# Side-chain changes in an antibody Fv against a streptococcal DNA ligase

The starting design was an antibody Fv that had no reliably predicted position on its target, a sequence from a Streptococcus DNA ligase. All structures and outcomes described here came from a structural model and are plausible predictions that have not been checked by experiment.

Target sequence: MFDVAGKVIVITGSLRPMTRQDVIAFLERRGAVVQNYISAQTDILIAGHKQLNLFDPDKRSKKYEAAMSRIAEGQSIIILSEEEFFNMVKESQL

Starting design: VH: EVQLVESGGGLVQPGGSLRLSCAASGFTFSEYSMNWVRQAPGKGLEWVSWINGLGNVTYYADSVKGRFTISRDNAKNSLSLQMNSLRDEDTAVYYCARLNYDEDNEGLDVWGQGTTVTVSS VL: DIQMTQSPSSVSASVGDRVTITCRASQGNDYALAWYQQKPGKAPKFLIYAADSLVSGVPSRFSGSGSGTDFTLTISSLQPEDFATYYCLQEDRYPWTFGGGTKVEIK

The two are predicted to dock like this:
């Protein structure tokens, strides 16, 4: 799992059982900067439960759509799934 | 009740220093990033500074970089703004504001009443 | 830095009028735009986030639209309590920047 230190991260969707604040605290303790919105500075989007549904565009978040648009324009953004995020959490506890 | 209360405003001469405080209550302070926003008399809002929940990352408006320092004491639920080398154009009402991360309400959702800083010779 | 050009600087309107306020960003900022209302002597009140999402408890006569560089706040039927100054805020990148404000006044 990659290192988040110094990365600018945006979160969308639910990451239960962690609250939004739990997720932010976890990332900040590891040196990340958490922002509310996708921007020119964004390195990572963490996409929680059901935020990656490609079959129904009305159910995709604005953050996901903004990230995809910036990726298409050449910005280097990694989209991290709910599963990938929790794998990172597990590895930090080992 | 979620509440922010600013203090420490006053009259100061150009080149002087002043420290503003913002007392937070009714929420877990360390879980939220915080902002200072100011408003000069008869003018619009100007974002001044931001600090993350942990307190180890800060950003500043260009107009205050190198002169102002935002800090927080999470044990005391207190946000601070140290203002040095004050100028006439720093005269304003200074607000502290909480940044909400909840996807239903992402923005500066709670503001204090403001504290007035007057820089005058 | 992103400059936010807000227009008009003021508007005179009557109760029941439709009021439209525009913010233009000097660089594209997708949807990272908020709207705030401020009455004299008071702190700003949060109205709209993410360009078009209504803050809980804000009346449905307020709406936001736009993306990229052009954003609009609309009050569909002005009420007496809506006479105030309105500000946009871009949150796309630091430093965050407010628009210059639009004062909505009674005609």
């Amino acid at each position: 799992m990659f290192d988040v230190a110094g990365k600018v991260i945006v979160i969308t969707g639910s990451l239960r059982p962690m609250t939004r604040q739990d997720v932010i605290a976890f990332l900040e303790r590891r040196g990340a900067v958490v922002q509310n919105y996708i921007s020119a500075q964004t390195d990572i989007l963490i996409a929680g439960h059901k935020q990656l549904n490609l079959f129904d565009p009305d159910k995709r978040s604005k953050k996901y759509e903004a990230a995809m648009s910036r990726i298409a324009e050449g910005q280097s953004i990694i989209i991290l799934s709910e599963e990938e995020f929790f794998n990172m959490v597990k590895e930090s506890q080992l | 009740e979620v509440q922010l209360v600013e203090s420490g405003g006053g009259l100061v001469q150009p080149g002087g220093s002043l420290r503003l405080s913002c007392a937070a209550s009714g929420f877990t302070f360390s879980e939220y990033s915080m902002n200072w926003v100011r408003q000069a008399p008869g003018k619009g809002l100007e974002w001044v500074s931001w600090i993350n929940g942990l307190g180890n990352v800060t950003y500043y408006a260009d107009s205050v970089k190198g002169r102002f320092t935002i800090s927080r004491d999470n044990a005391k639920n207190s946000l601070s703004l140290q203002m040095n080398s004050l100028r006439d154009e720093d005269t304003a009402v200074y607000y502290c504001a909480r940044l909400n991360y909840d996807e239903d309400n992402e923005g500066l959702d709670v503001w204090g009443q403001g504290t007035t800083v007057t820089v005058s010779s | 830095d992103i400059q936010m050009t807000q227009s008009p600087s003021s508007v005179s309107a009557s109760v029941g009028d439709r009021v439209t306020i525009t913010c233009r960003a000097s660089q594209g900022n997708d949807y990272a735009l908020a709207w705030y209302q401020q009455k004299p002597g008071k702190a700003p009140k949060f109205l709209i986030y993410a360009a078009d999402s209504l803050v809980s408890g804000v009346p449905s006569r307020f709406s936001g639209s736009g993306s990229g560089t052009d954003f609009t706040l609309t009050i569909s039927s002005l009420q007496p309590e809506d006479f105030a100054t309105y500000y946009c805020l871009q949150e796309d990148r630091y430093p965050w920047t407010f628009g210059g404000g639009t004062k909505v006044e009674i005609k």

Binder residues are labelled heavy or light and numbered sequentially along each chain. Each trial was made from the running best and compared with it.

## 1. Light Arg93

Glycine in place of light Arg93, in CDR-L3, was predicted to be damaging. Neither version docked convincingly, so no contact could explain the difference.

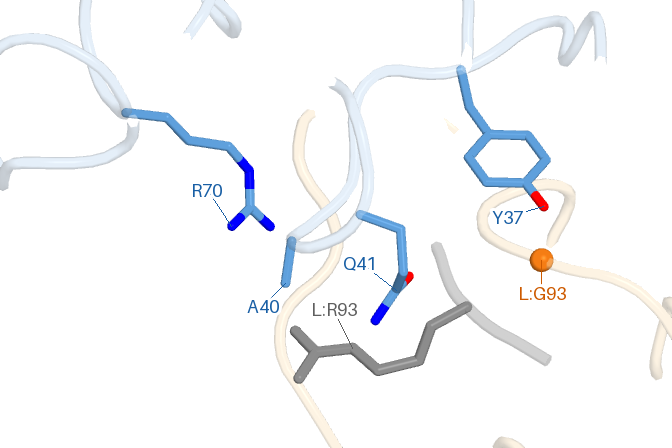
Glycine in place of light Arg93, with the old side chain gray, the new residue orange, and target Tyr37, Ala40, Gln41 and Arg70 blue. In every panel, a dashed line is a polar contact in that particular model; the text goes by what most predictions agree on, which may be fewer bonds.

## 2. Light Asp52

Glutamate in place of light Asp52, in CDR-L2, was expected to hurt. It kept the charge on a longer side chain, but the Fv's placement remained too uncertain to suggest a cause.

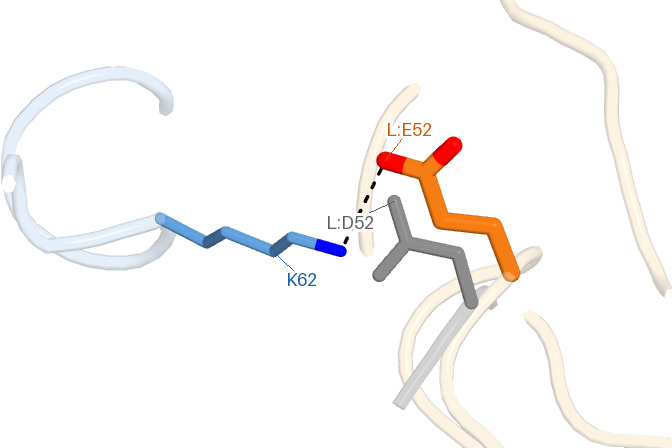
Glutamate in place of light Asp52, with target Lys62.

## 3. Light Tyr31

In CDR-L1, leucine in place of light Tyr31 was predicted to be damaging. An aromatic ring and its hydroxyl were removed, though neither design offered dependable contacts to interpret.

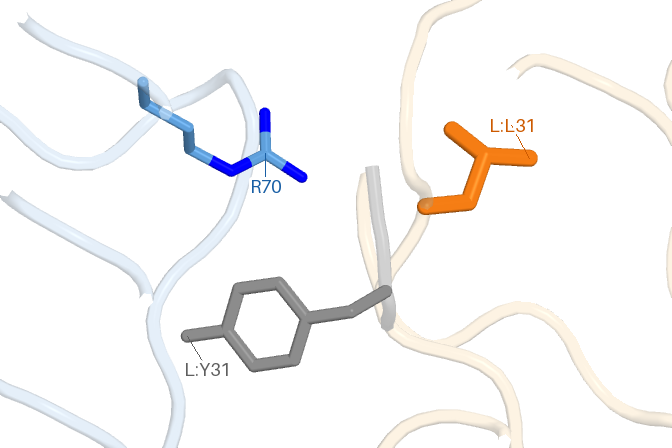
Leucine in place of light Tyr31, with target Arg70 and the old binder laid onto the new pose.

## 4. Light Ser53

Proline in place of light Ser53, in CDR-L2, was expected to hurt. Proline restricts the backbone, but without a settled complex its role was unclear. The starting design remained the running best.

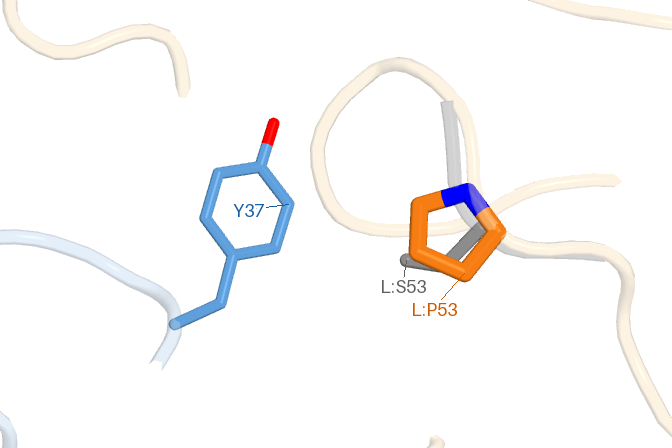
Proline in place of light Ser53, with target Tyr37 and the old binder superimposed on the new pose.

## 5. Heavy Glu31

Serine in place of heavy Glu31, in CDR-H1, was predicted to be highly advantageous. The Fv now took up a defined position, with the serine resting against Gln21 in a target helix. Heavy CDR-H3 and the light-chain loops gathered around target Asn36, Tyr37, Lys62 and Lys63.

The glutamate's length or charge had probably been incompatible with this arrangement. The serine was carried forward.

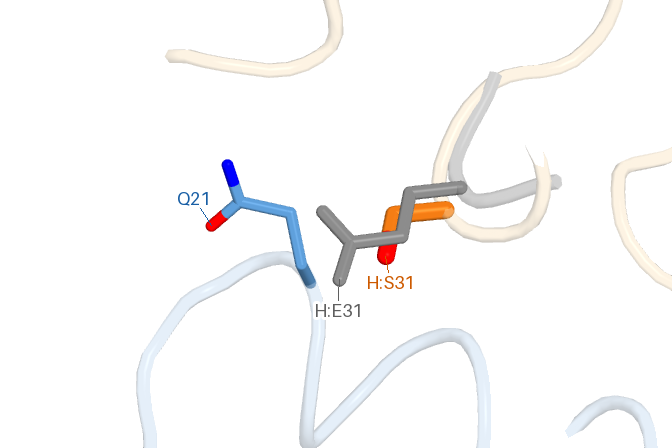
Serine in place of heavy Glu31, with target Gln21.

## 6. Heavy Glu106

Aspartate in place of heavy Glu106, in CDR-H3, was expected to hurt badly. The glutamate had lain against target Asn36 and Tyr37, with a backbone hydrogen bond to Tyr37 and a salt bridge to target Lys63. Aspartate kept the bridge and hydrogen-bonded to Asn36, but let go of Tyr37.

Light Ala50 also lost its packing against Tyr37, and heavy Asn100 its backbone bond to Asn36. New contacts, including a salt bridge from light Asp92 to target Arg70, did not compensate. The shorter acid apparently preserved the charge pairing at the expense of the fit around this target loop.

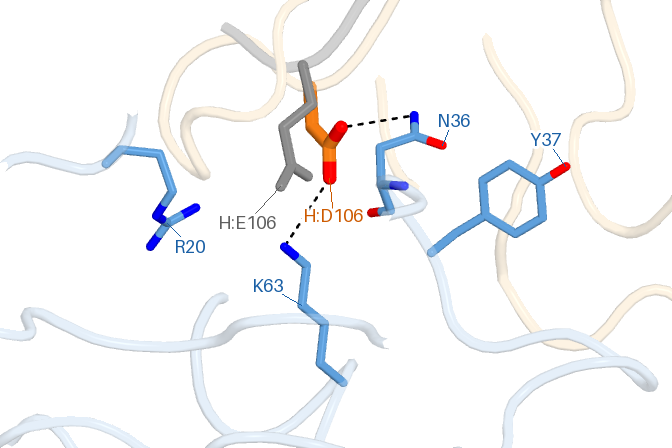
Aspartate in place of heavy Glu106, with target Arg20, Asn36, Tyr37 and Lys63.

## 7. Light Ser53

Lysine in place of light Ser53 was predicted to be severely damaging. The serine's hydrogen bond to target Lys62 gave way to simple packing, and light Ala50 lost its backbone bond to the same residue. A positive charge beside the target's lysine may have disturbed these bonds.

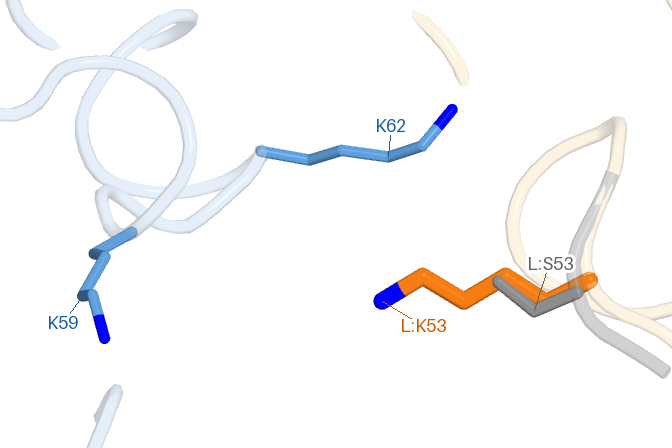
Lysine in place of light Ser53, with target Lys59 and Lys62.

## 8. Heavy Tyr101 and light Arg93

Glycine in place of heavy Tyr101, together with tyrosine in place of light Arg93, was expected to hurt greatly. The complex lost its defined arrangement. Heavy Tyr101, in CDR-H3, had nestled against target Ile24, Val34 and Asn36 and made a backbone hydrogen bond to target Arg20. Light Arg93 had sat near the like charge of target Arg70.

Stripping a ring from a partly hydrophobic patch was a plausible cause, but the trial did not separate the two changes.

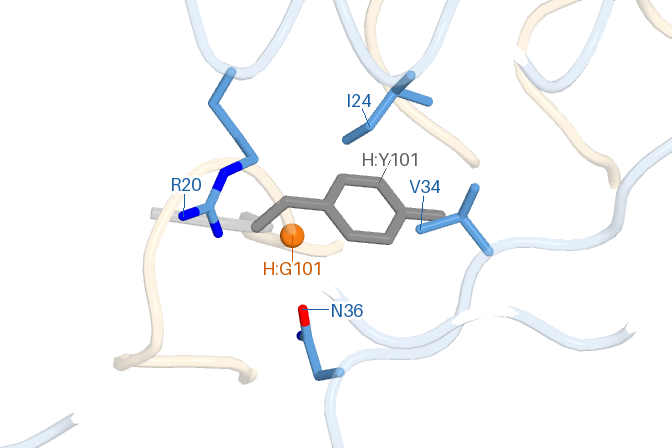
Glycine in place of heavy Tyr101, laid onto the earlier pose, with target Arg20, Ile24, Val34 and Asn36.

## 9. Light Ala50

In CDR-L2, glutamate in place of light Ala50 was predicted to be very damaging. The alanine had fitted against target Tyr37 and formed backbone hydrogen bonds to it and to target Lys62. The variant could not be placed reliably. Although target lysines lay nearby, there was probably too little room for a long acid.

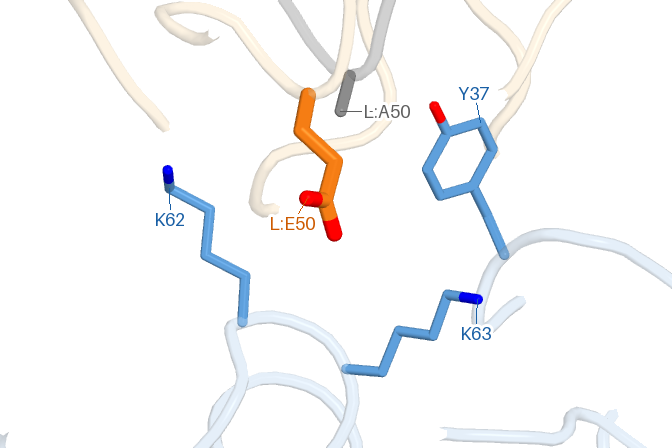
Glutamate in place of light Ala50, with target Tyr37, Lys62 and Lys63.

## 10. Heavy Glu106

Glycine in place of heavy Glu106 was expected to hurt severely. It removed the side chain that had paired with target Lys63 and lain along target Asn36 and Tyr37, and no clear binding mode survived. Taken with the aspartate result, this suggested that the position needed glutamate's reach, and that charge alone was insufficient.

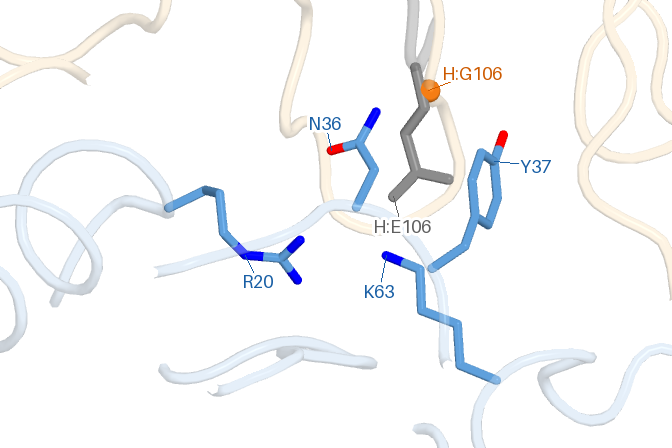
Glycine in place of heavy Glu106, with target Arg20, Asn36, Tyr37 and Lys63.

## 11. Light Asp92

Serine in place of light Asp92, in CDR-L3, was predicted to be advantageous. Where the aspartate had merely leaned on Ser39 in a target loop, serine made a backbone hydrogen bond to it. A smaller, neutral residue may have let the loops align better. This change joined heavy Ser31 in the running best.

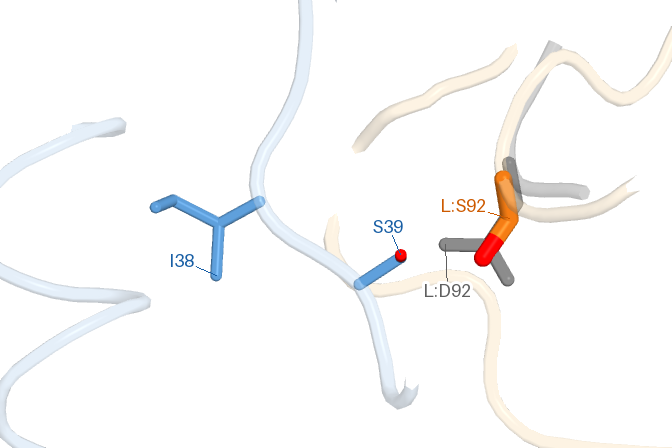
Serine in place of light Asp92, with target Ile38 and Ser39.

## 12. Light Tyr31

Lysine in place of light Tyr31 was predicted to be highly damaging. The tyrosine had packed among target Tyr37, Lys62, Lys63 and Ala66, hydrogen-bonding to the backbone of Lys63. With lysine, the docking became uncertain. Charge repulsion may have contributed, but neutral leucine had also fared poorly in the starting design, hinting that the ring or its hydroxyl mattered.

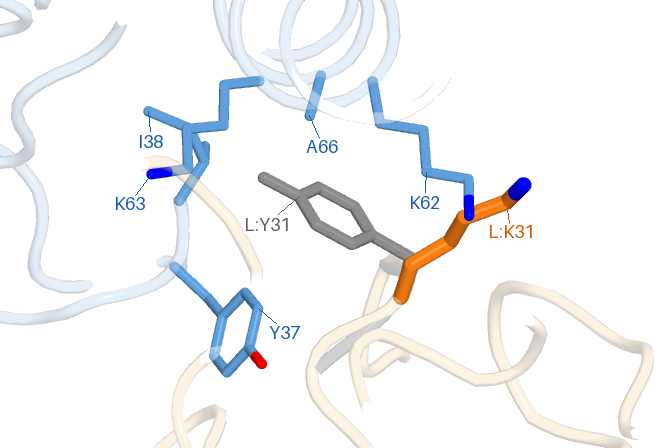
Lysine in place of light Tyr31, laid onto the earlier pose, with target Tyr37, Ile38, Lys62, Lys63 and Ala66.

## 13. Light Asn29 and light Arg93

Isoleucine in place of light Asn29, combined with asparagine in place of light Arg93, was expected to help. Light position 29, in CDR-L1, had no lasting target contact before or after. The arginine had grazed target Gln41, and its replacement brushed target Ser39, Ala40 and Gln41.

Elsewhere, target Arg70 gained a backbone hydrogen bond with light Gly28 and packing from light Asp30. Some packing was lost, between heavy Glu103 and target Arg20 and between light Tyr31 and target Tyr37 and Lys63. Removing a positive charge near Arg70 or reshaping CDR-L1 could have explained the benefit, but neither change could be credited alone. Both were carried forward.

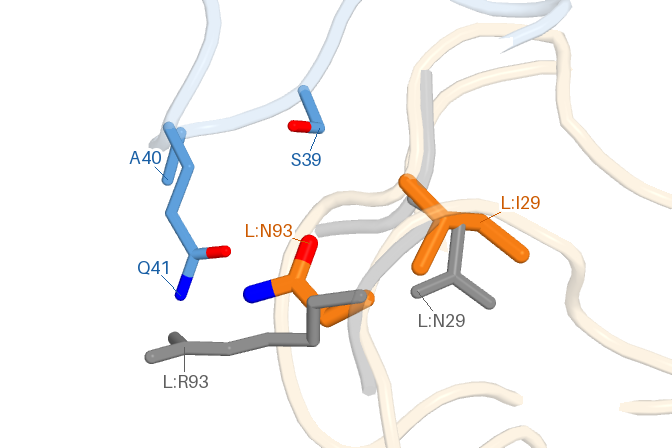
Asparagine in place of light Arg93 and isoleucine in place of light Asn29, with target Ser39, Ala40 and Gln41.

## 14. Light Tyr94

Glutamine in place of light Tyr94, in CDR-L3, was predicted to be tolerated, with no clear gain or loss. Packing against target Gln35 was exchanged for a backbone hydrogen bond to target Gln41, while light Asn93 bonded to the backbone of target Ala40. The trade seemed roughly even, and the running best kept its tyrosine.

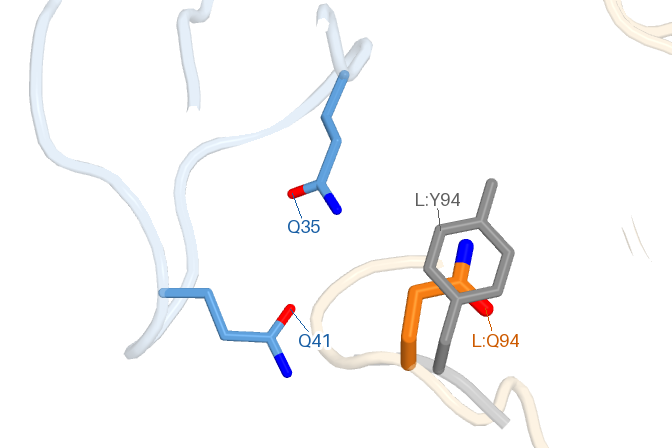
Glutamine in place of light Tyr94, with target Gln35 and Gln41.

## 15. Light Ala50 and light Ser53

Aspartate in place of light Ala50 and tyrosine in place of light Ser53 were together expected to hurt badly. The aspartate retained alanine's contacts with target Tyr37, but only pressed against target Lys62 where there had been a backbone hydrogen bond. Light position 53 skimmed Lys62 in both designs, and light Asp30 lost its packing against target Arg70.

Crowding in CDR-L2 was a possible cause. Either change could have been responsible, since both positions had resisted earlier substitutions.

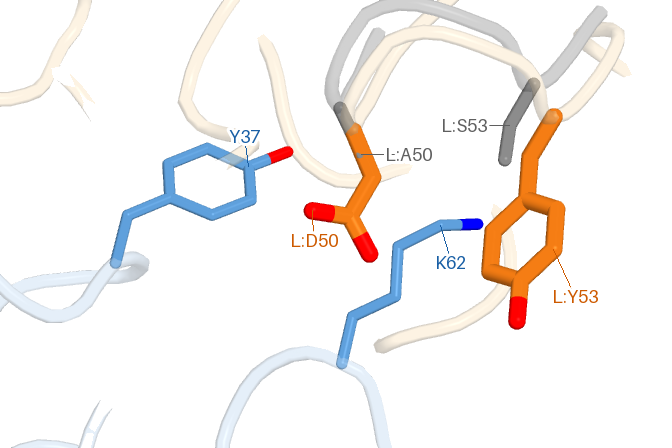
Aspartate in place of light Ala50 and tyrosine in place of light Ser53, with target Tyr37 and Lys62.

## 16. Heavy Ser31

Glycine in place of heavy Ser31 was expected to make little difference. Contact with target Gln21 dwindled at no evident cost, suggesting that the benefit in trial 5 came mainly from removing glutamate. The serine was retained.

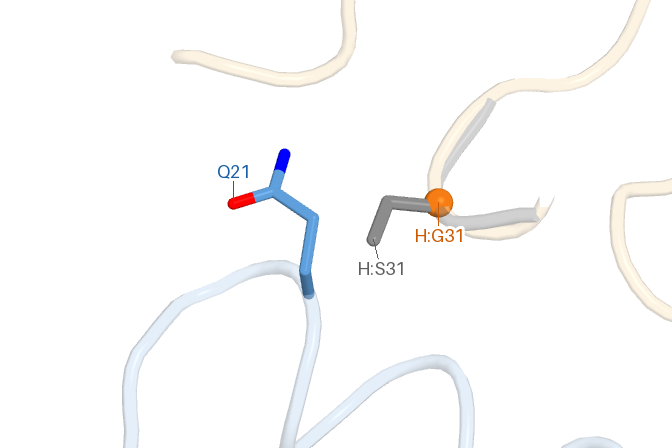
Glycine in place of heavy Ser31, with target Gln21.

## The best design and what the target favored

The best design came from trial 13 and was predicted to be far better than the start, with a well-defined interface. It carried heavy Ser31 and light Ile29, Ser92 and Asn93.

Final design: VH: EVQLVESGGGLVQPGGSLRLSCAASGFTFSSYSMNWVRQAPGKGLEWVSWINGLGNVTYYADSVKGRFTISRDNAKNSLSLQMNSLRDEDTAVYYCARLNYDEDNEGLDVWGQGTTVTVSS VL: DIQMTQSPSSVSASVGDRVTITCRASQGIDYALAWYQQKPGKAPKFLIYAADSLVSGVPSRFSGSGSGTDFTLTISSLQPEDFATYYCLQESNYPWTFGGGTKVEIK

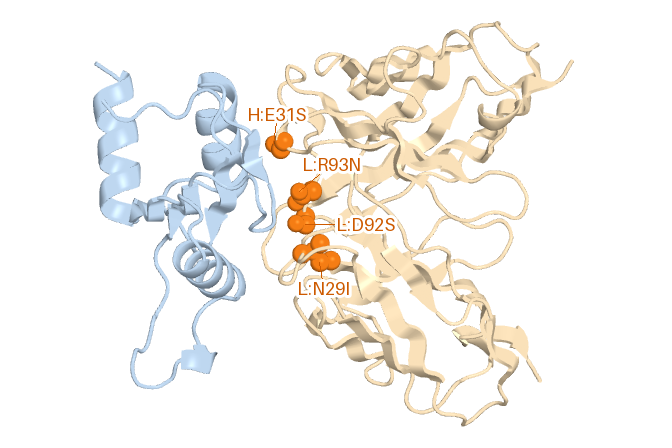
The final complex, with the target pale blue, the binder pale orange, and side chains that differ from the start as orange spheres.

The predictions favored an interface built around heavy CDR-H3. Glutamate at heavy 106 spanned target Asn36, Tyr37 and Lys63, and neither a shorter acid nor glycine could replace it. An aromatic ring at heavy 101 covered target Ile24 and Val34, and heavy Glu103 paired with target Arg20 and Lys63, although neither position was varied alone.

On the light chain, they favored a small alanine at 50 against target Tyr37, and tyrosine at 31 and serine at 53 near target Lys62. Light Asp30 and Asp52 supplied salt bridges to target Arg70 and Lys62, respectively. Acids did not suit every site: small, neutral residues were preferred at heavy 31 and light 92. Light Ile29 and Asn93 were favored as a pair, while light 94 accepted tyrosine or glutamine.

The predictions argued against glutamate at heavy 31, larger acidic side chains at light 50, and lysines facing the target's Lys62 and Lys63.